The target is the putative mRNA interferase YoeB from Bacteroidales.

Target sequence: MIYELEYTPEAEKDVKYLRKSGEKAAIVKLRKLLIELTEHPFTGTGHPKMLSGDRVGQWSRRITEKHRLVYLIDEKRMIVTIISASSHYGDK

Starting minibinder sequence: MMTQREFYDRSVRRFRRANARYLRAVRAGSSKGEIARRFDDAERAFRVLLPLMRMGVAALDAQ

A model of the two together, with the target as the first chain:
Amino acid sequence: MIYELEYTPEAEKDVKYLRKSGEKAAIVKLRKLLIELTEHPFTGTGHPKMLSGDRVGQWSRRITEKHRLVYLIDEKRMIVTIISASSHYGDK
Amino acid sequence: MMTQREFYDRSVRRFRRANARYLRAVRAGSSKGEIARRFDDAERAFRVLLPLMRMGVAALDAQ
Repeated sequence: MIYELEYTPEAEKDVKYLRKSGEKAAIVKLRKLLIELTEHPFTGTGHPKMLSGDRVGQWSRRITEKHRLVYLIDEKRMIVTIISASSHYGDK
Repeated sequence: MMTQREFYDRSVRRFRRANARYLRAVRAGSSKGEIARRFDDAERAFRVLLPLMRMGVAALDAQ
């Protein structure tokens, strides 16, 4: 019943950067989202949405207005792969 | 002996408790010092949980 989390190298860098940023609201939401993904990856907070086009099969949730969590769910292996956890409004 | 799954479950409970205290402090308008302390407590609890989530408790239960 518990999914394993895997991280891409990009996701590891994103998470480290976010933790160092001092943005407490983003850090708190990220923690909550990661636990939700291990327990029920298809539902939860942050408005989970399936992506389309070149990202078919990927999911997105809002961490904050500025940050999104992108991930893949492998239900057969019970693994969630975190792709990115970065700023998404253009980085400008 | 406590299994990795039992350790994971305890770590989740500890994190959830610390996080709830942080959120209550924020909602109550507590001092910046108390809010920061509760945030740090939750971070410490979460850092214990992070590697367990990364490796999967079932994958590690064989010791």

Structures and outcomes alike are computed rather than measured, with the effect of each replacement inferred from a predicted interface.

## Mutant 1: Tyr8Trp + Phe46Asn

The predicted effect of Tyr8Trp + Phe46Asn is greatly reduced target engagement. In the starting binder, Tyr8 rests against target Ile2 and hydrogen-bonds to Thr38, while Phe46 covers target Arg31, Leu34 and Ile35. The mutant cannot be placed reliably. Asparagine probably suits this largely nonpolar patch poorly, although either replacement could be responsible. The starting sequence remains the working design, which changes only when a mutant improves on it.

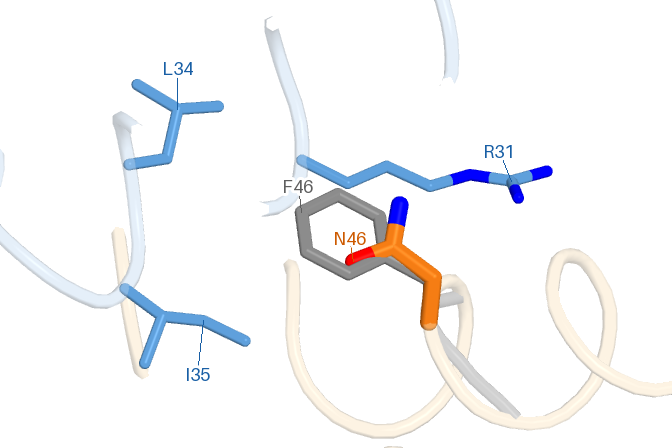
Phe46Asn overlaid on the earlier pose, with the old side chain gray, the new one orange, and target Arg31, Leu34 and Ile35 blue. The close-ups each come from a single predicted structure, whose polar contacts are dashed; the text counts only contacts that most of the models share.

## Mutant 2: Leu49Trp + Ala59Asn

In the Leu49Trp + Ala59Asn mutant, predicted recognition of the target is far poorer. Binder Leu49 originally lies against target Ile35, whereas binder Ala59 has no stable contact. No dependable complex emerges. Crowding by the larger tryptophan is plausible, but its effect is not isolated.

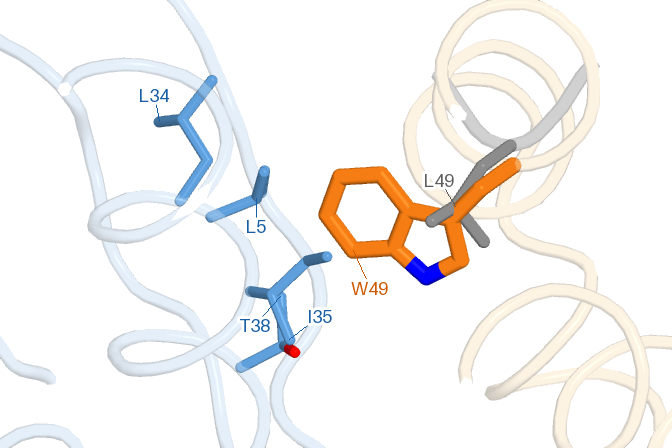
Leu49Trp beside target Leu5, Leu34, Ile35 and Thr38.

## Mutant 3: Phe15Trp

With Phe15Trp, the complex is expected to form less readily. Phe15, in the binder's first helix, sits against target Arg31 and Ile35, and with tryptophan the binding arrangement becomes uncertain. The fused rings may be too bulky for this site.

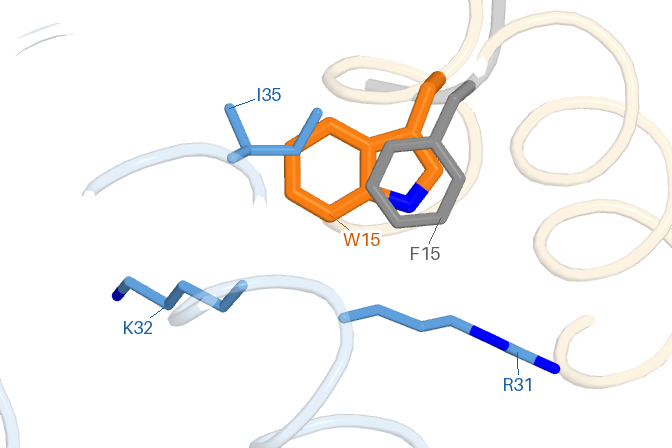
Phe15Trp beside target Arg31, Lys32 and Ile35.

## Mutant 4: Ala42Thr + Glu43His

The verdict on Ala42Thr + Glu43His is much weaker predicted binding. In the binder's second helix, Ala42 grazes target Arg31, while Glu43 lies along that arginine and forms salt bridges with it and target Arg19. The mutant has no reliable placement. Histidine may fit poorly between the arginines, or branched threonine may disturb the helix.

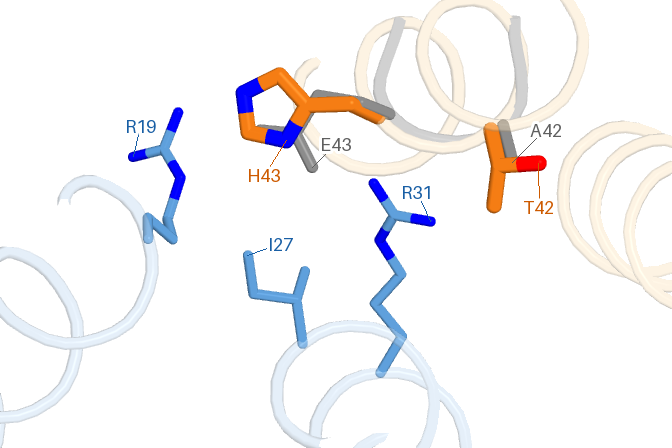
Ala42Thr + Glu43His overlaid on the earlier pose, with target Arg19, Ile27 and Arg31.

## Mutant 5: Glu43Val + Arg54Lys

In the prediction, Glu43Val + Arg54Lys looks like a large step backward. Valine offers no polar partner to target Arg19 and Arg31. Lysine keeps the charge of binder Arg54, but may not reproduce its packing against target Tyr7 or its salt bridge to Glu12. The resulting complex is uncertain, and the two effects cannot be separated.

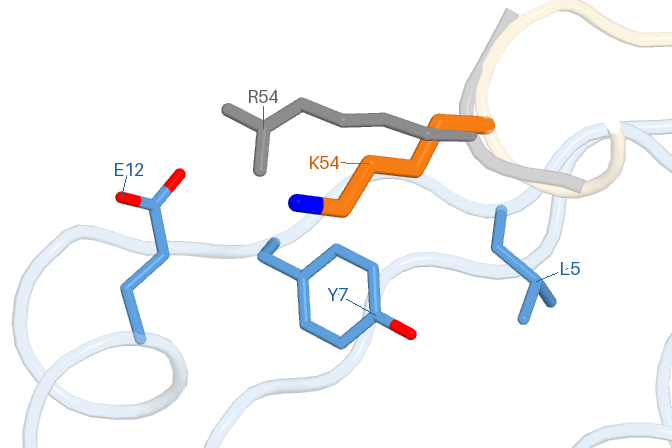
Arg54Lys overlaid on the earlier pose, with target Leu5, Tyr7 and Glu12.

## Mutant 6: Phe39Tyr

Modeled here is Phe39Tyr, which appears to impair binding. Phe39, in the binder's second helix, nestles among target Lys24, Ile27, Val28 and Arg31. The mutant's contacts cannot be assigned with confidence, but an added hydroxyl may be hard to accommodate against the hydrocarbon portions of these side chains.

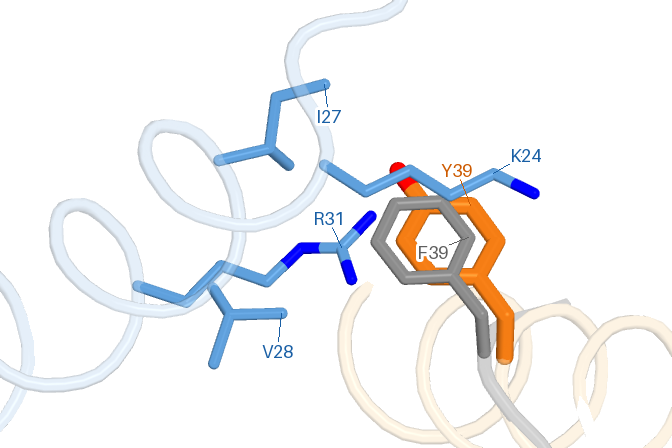
Phe39Tyr among target Lys24, Ile27, Val28 and Arg31.

## Mutant 7: Phe39Ile

The computed effect of Phe39Ile is reduced target engagement. Isoleucine keeps binder position 39 nonpolar, yet no well-defined complex results. Hydrophobicity alone therefore seems insufficient, and the site may need the reach and flat face of a phenyl ring.

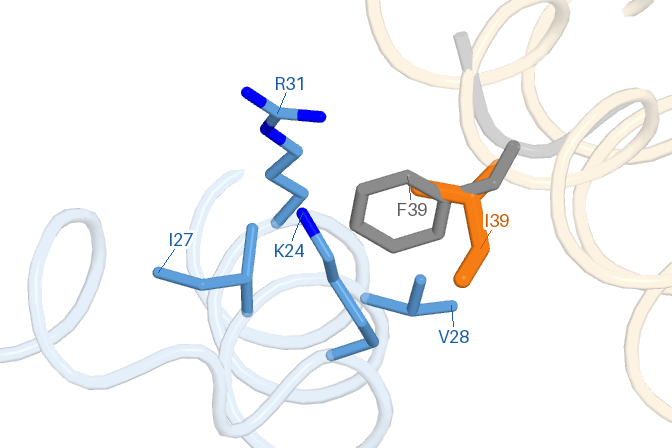
Phe39Ile among target Lys24, Ile27, Val28 and Arg31.

## Mutant 8: Phe15Tyr

In the Phe15Tyr mutant, predicted recognition is greatly improved, and the replacement enters the working design. Tyrosine retains the packing against target Arg31 and Ile35. Elsewhere, binder Tyr22 gains contact with target Lys24, and binder Phe46 loses target Leu34. The hydroxyl may suit the polar surroundings of the arginine, but these contacts do not explain so large a gain.

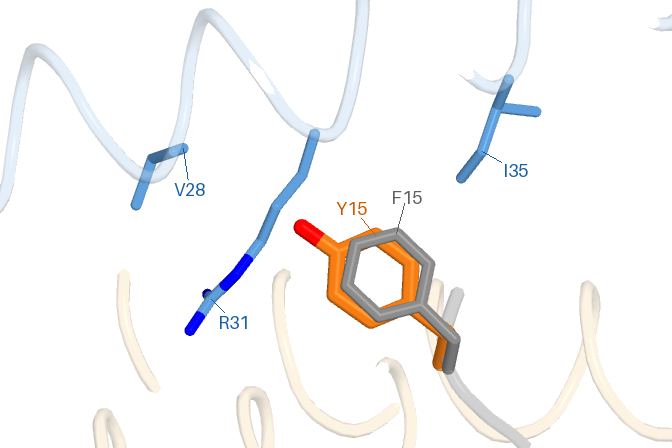
Phe15Tyr beside target Val28, Arg31 and Ile35.

## Mutant 9: Ala36Asn + Val57Ala

With Ala36Asn + Val57Ala, the complex is predicted to form more readily, and both replacements are carried forward. Binder position 36, previously without a stable contact, now hydrogen-bonds to target Lys24. In the third helix, position 57 exchanges packing against target Ile2 for a backbone-to-backbone hydrogen bond with it. Either change could account for the gain.

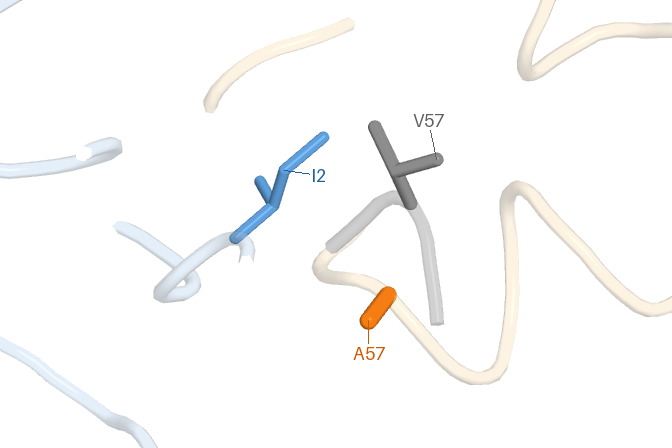
Val57Ala beside target Ile2.

## Mutant 10: Asp9Arg + Ala57Pro

The verdict on Asp9Arg + Ala57Pro is improved predicted binding, and both join the working design. Binder position 9 makes no lasting target contact before or after. Proline, which lacks an amide hydrogen, gives up the backbone bond to target Ile2. Binder Arg5 also leaves that residue, while binder Phe46 regains target Leu34. The contacts offer no clear explanation, though altered charge or a stiffer backbone might contribute.

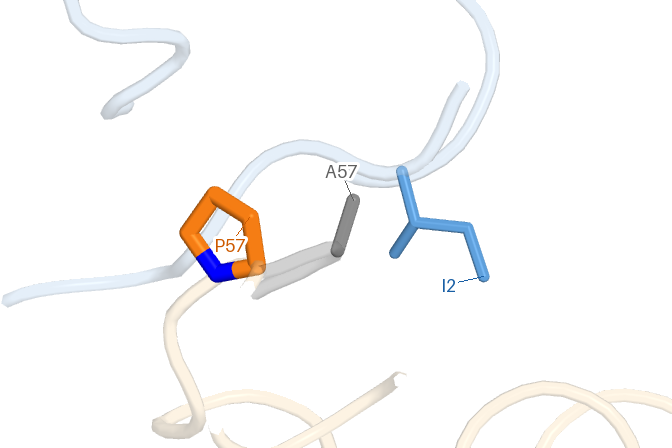
Ala57Pro with target Ile2.

## Mutant 11: Phe7Tyr + Met53Trp

As modeled, Phe7Tyr + Met53Trp looks like a step backward. Binder position 7 has no steady contact in either form. Trp53 preserves methionine's backbone bond to target Leu5 and its packing against Leu5, Leu34, Ile35 and Thr38, adding a hydrogen bond to Thr38. However, binder Arg54 loses target Tyr7 and Glu12, suggesting that the larger ring may be accommodated at its neighbor's expense.

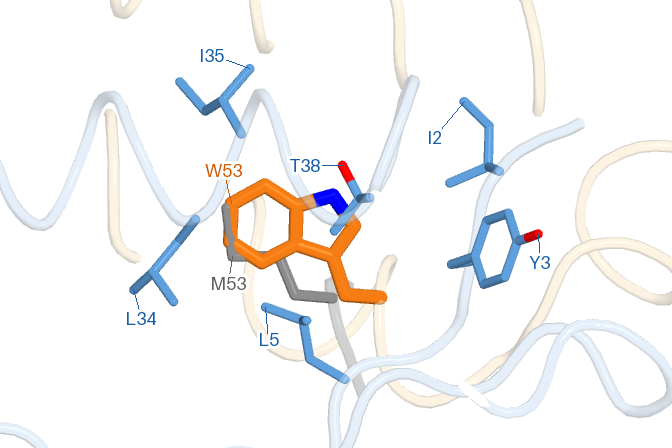
Met53Trp among target Ile2, Tyr3, Leu5, Leu34, Ile35 and Thr38.

## Mutant 12: Phe39Gln

The modeled replacement Phe39Gln appears to impair binding severely. The ring that lies among target Lys24, Ile27, Val28 and Arg31 is removed, and the binder is no longer placed convincingly. Together with the tyrosine and isoleucine results, this suggests a preference for a side chain that is both aromatic and nonpolar.

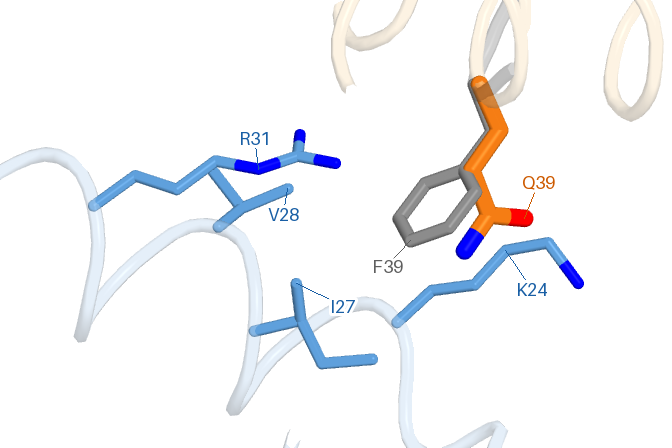
Phe39Gln overlaid on the earlier pose, with target Lys24, Ile27, Val28 and Arg31.

## Mutant 13: Tyr15Phe + Met53Phe

The predicted effect of Tyr15Phe + Met53Phe is sharply reduced engagement. Binder Phe15 still meets target Arg31 and Ile35, and Phe53 keeps methionine's contacts except target Leu34. Reversing the strongly favorable Phe15Tyr probably explains much of the decline, leaving the cost of Phe53 uncertain.

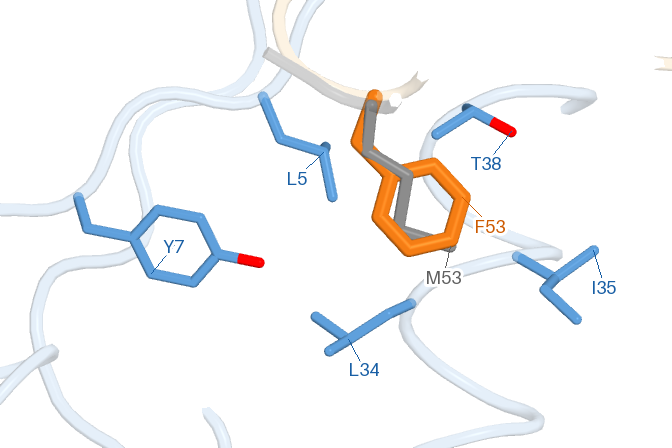
Met53Phe with target Leu5, Tyr7, Leu34, Ile35 and Thr38.

## Mutant 14: Glu43Gln + Leu50Asp

In the Glu43Gln + Leu50Asp mutant, predicted recognition roughly equals that of the working design, and neither replacement is kept. Binder Gln43 trades the salt bridges for a hydrogen bond to target Arg31, while position 50 shifts its marginal contact from target Arg19 to Tyr7. Binder Phe39 loses target Arg31, and binder Phe46 loses target Leu34 and Ile35. A neutral polar residue may thus suffice at position 43, unless the new aspartate compensates.

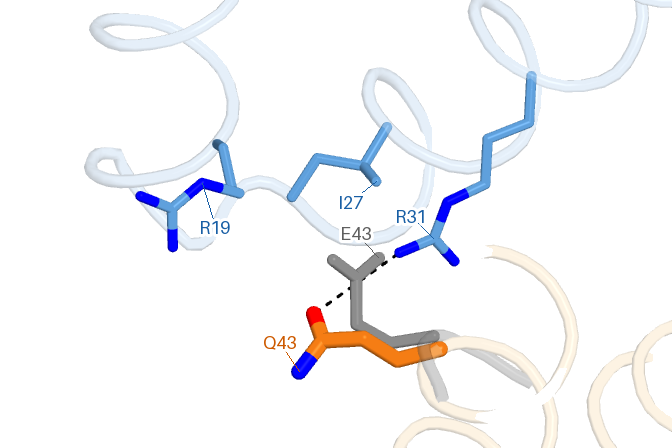
Glu43Gln with target Arg19, Ile27 and Arg31.

## Mutant 15: Tyr8Phe + Asn36Ala

With Tyr8Phe + Asn36Ala, the complex is expected to form less readily. Binder Phe8 still touches target Ile2 but cannot hydrogen-bond to Thr38, and binder Ala36 loses the bond to target Lys24. Binder Arg5 regains target Ile2, while binder Phe46 loses target Leu34. At least one of the hydrogen bonds probably matters.

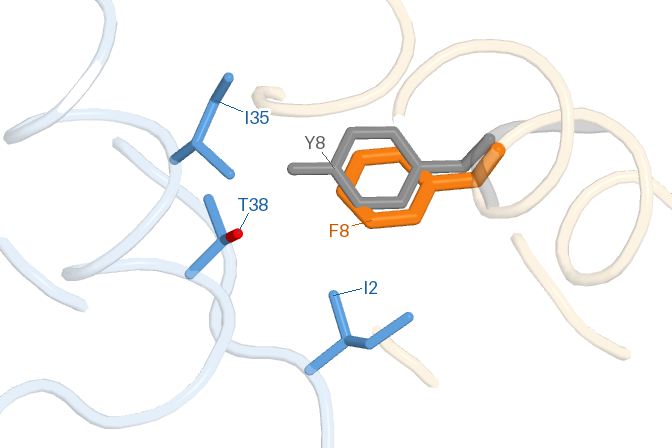
Tyr8Phe beside target Ile2, Ile35 and Thr38.

## Mutant 16: Glu43Tyr

The verdict on Glu43Tyr is greatly reduced predicted binding. Tyrosine leans on target Arg31 but forfeits the salt bridges to it and Arg19. Binder Phe39 loses target Arg31, and binder Phe46 loses target Leu34. Binder Arg47 no longer sits near the like-charged target Arg19, but any relief is evidently insufficient. Given the apparent tolerance of glutamine, bulk and lost polar pairing seem likelier causes than charge alone.

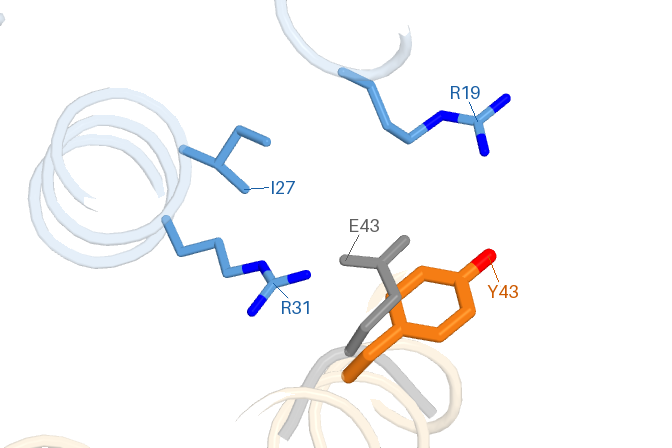
Glu43Tyr with target Arg19, Ile27 and Arg31.

## Mutant 17: Ala42Gly + Met55Asp

In the prediction, Ala42Gly + Met55Asp looks like a setback. Binder position 42 still only brushes target Arg31. In a binder loop, Asp55 turns a glancing contact with target Glu4 into a close approach of negative charges. Binder Leu60 loses target Ile2, and binder Arg47 moves from target Arg19. Repulsion at the loop and a helix loosened by glycine are both plausible causes.

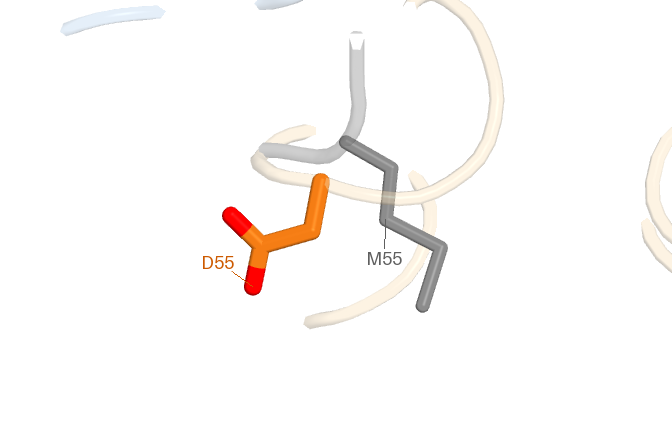
Met55Asp, with no target residue close enough to be drawn.

## Mutant 18: Tyr8Glu + Met53Leu

Modeled here is Tyr8Glu + Met53Leu, which appears to weaken binding greatly. Binder position 8 leaves target Ile2 and Thr38 for Met1. Binder Leu53 touches target Met1 and Leu5, and its backbone bond shifts from Leu5 to Tyr7, but it misses Leu34, Ile35 and Thr38. Binder Phe46 also loses target Leu34 and Ile35, and binder Leu60 loses target Ile2. Together, the replacements seem to loosen the hold on the target helix.

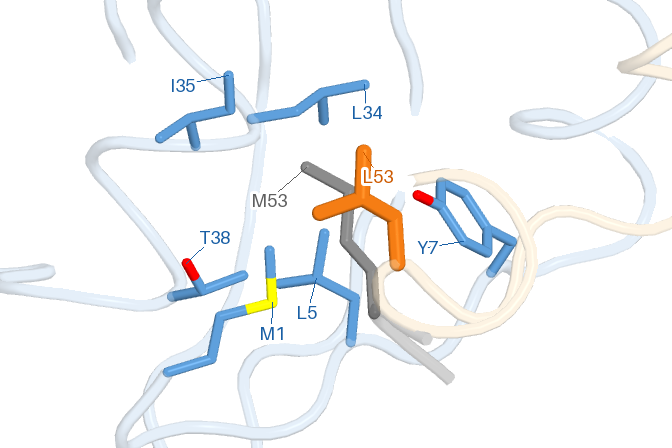
Met53Leu with target Met1, Leu5, Tyr7, Leu34, Ile35 and Thr38.

## The resulting design

The best design is mutant 10, which carries Asp9Arg + Phe15Tyr + Ala36Asn + Val57Pro relative to the start. Its predicted binding is far better than that of the starting sequence, and its interface is modeled with confidence.

Final sequence: MMTQREFYRRSVRRYRRANARYLRAVRAGSSKGEINRRFDDAERAFRVLLPLMRMGPAALDAQ

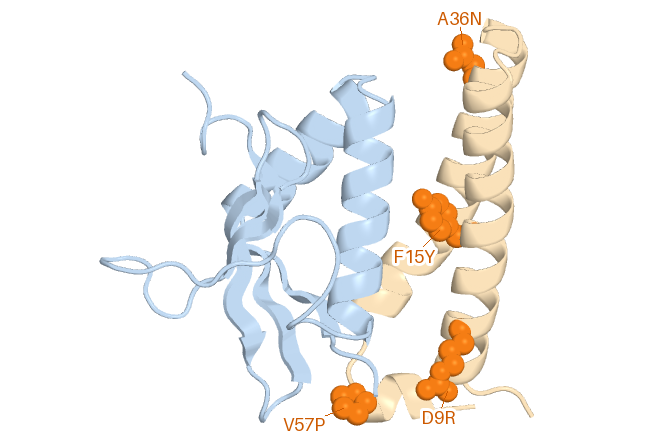
The whole final complex, with the target pale blue, the binder pale orange, and side chains that differ from the start as orange spheres.

The predictions favor a binder that covers the target helix from Lys24 to Glu39 with closely fitted side chains. Single replacements give the clearest evidence, supporting tyrosine at binder position 15 and phenylalanine at 39. Position 43 favors a flexible polar partner for target Arg31, either glutamate or possibly glutamine.

Paired replacements more tentatively support nonpolar Phe46, Leu49 and Met53 on the binder around target Ile35. They also support polar links from binder Tyr8, Asn36 and Arg54 to target Thr38, Lys24 and Glu12, respectively. Binder Arg9 and Pro57 are favored together despite lacking steady contacts.

The predictions disfavor tryptophan at binder position 15, polar or branched aliphatic side chains at 39, and a bulky ring at 43. With less certainty, they also argue against larger residues at 49 and 53, and against a negative charge at 55 near target Glu4.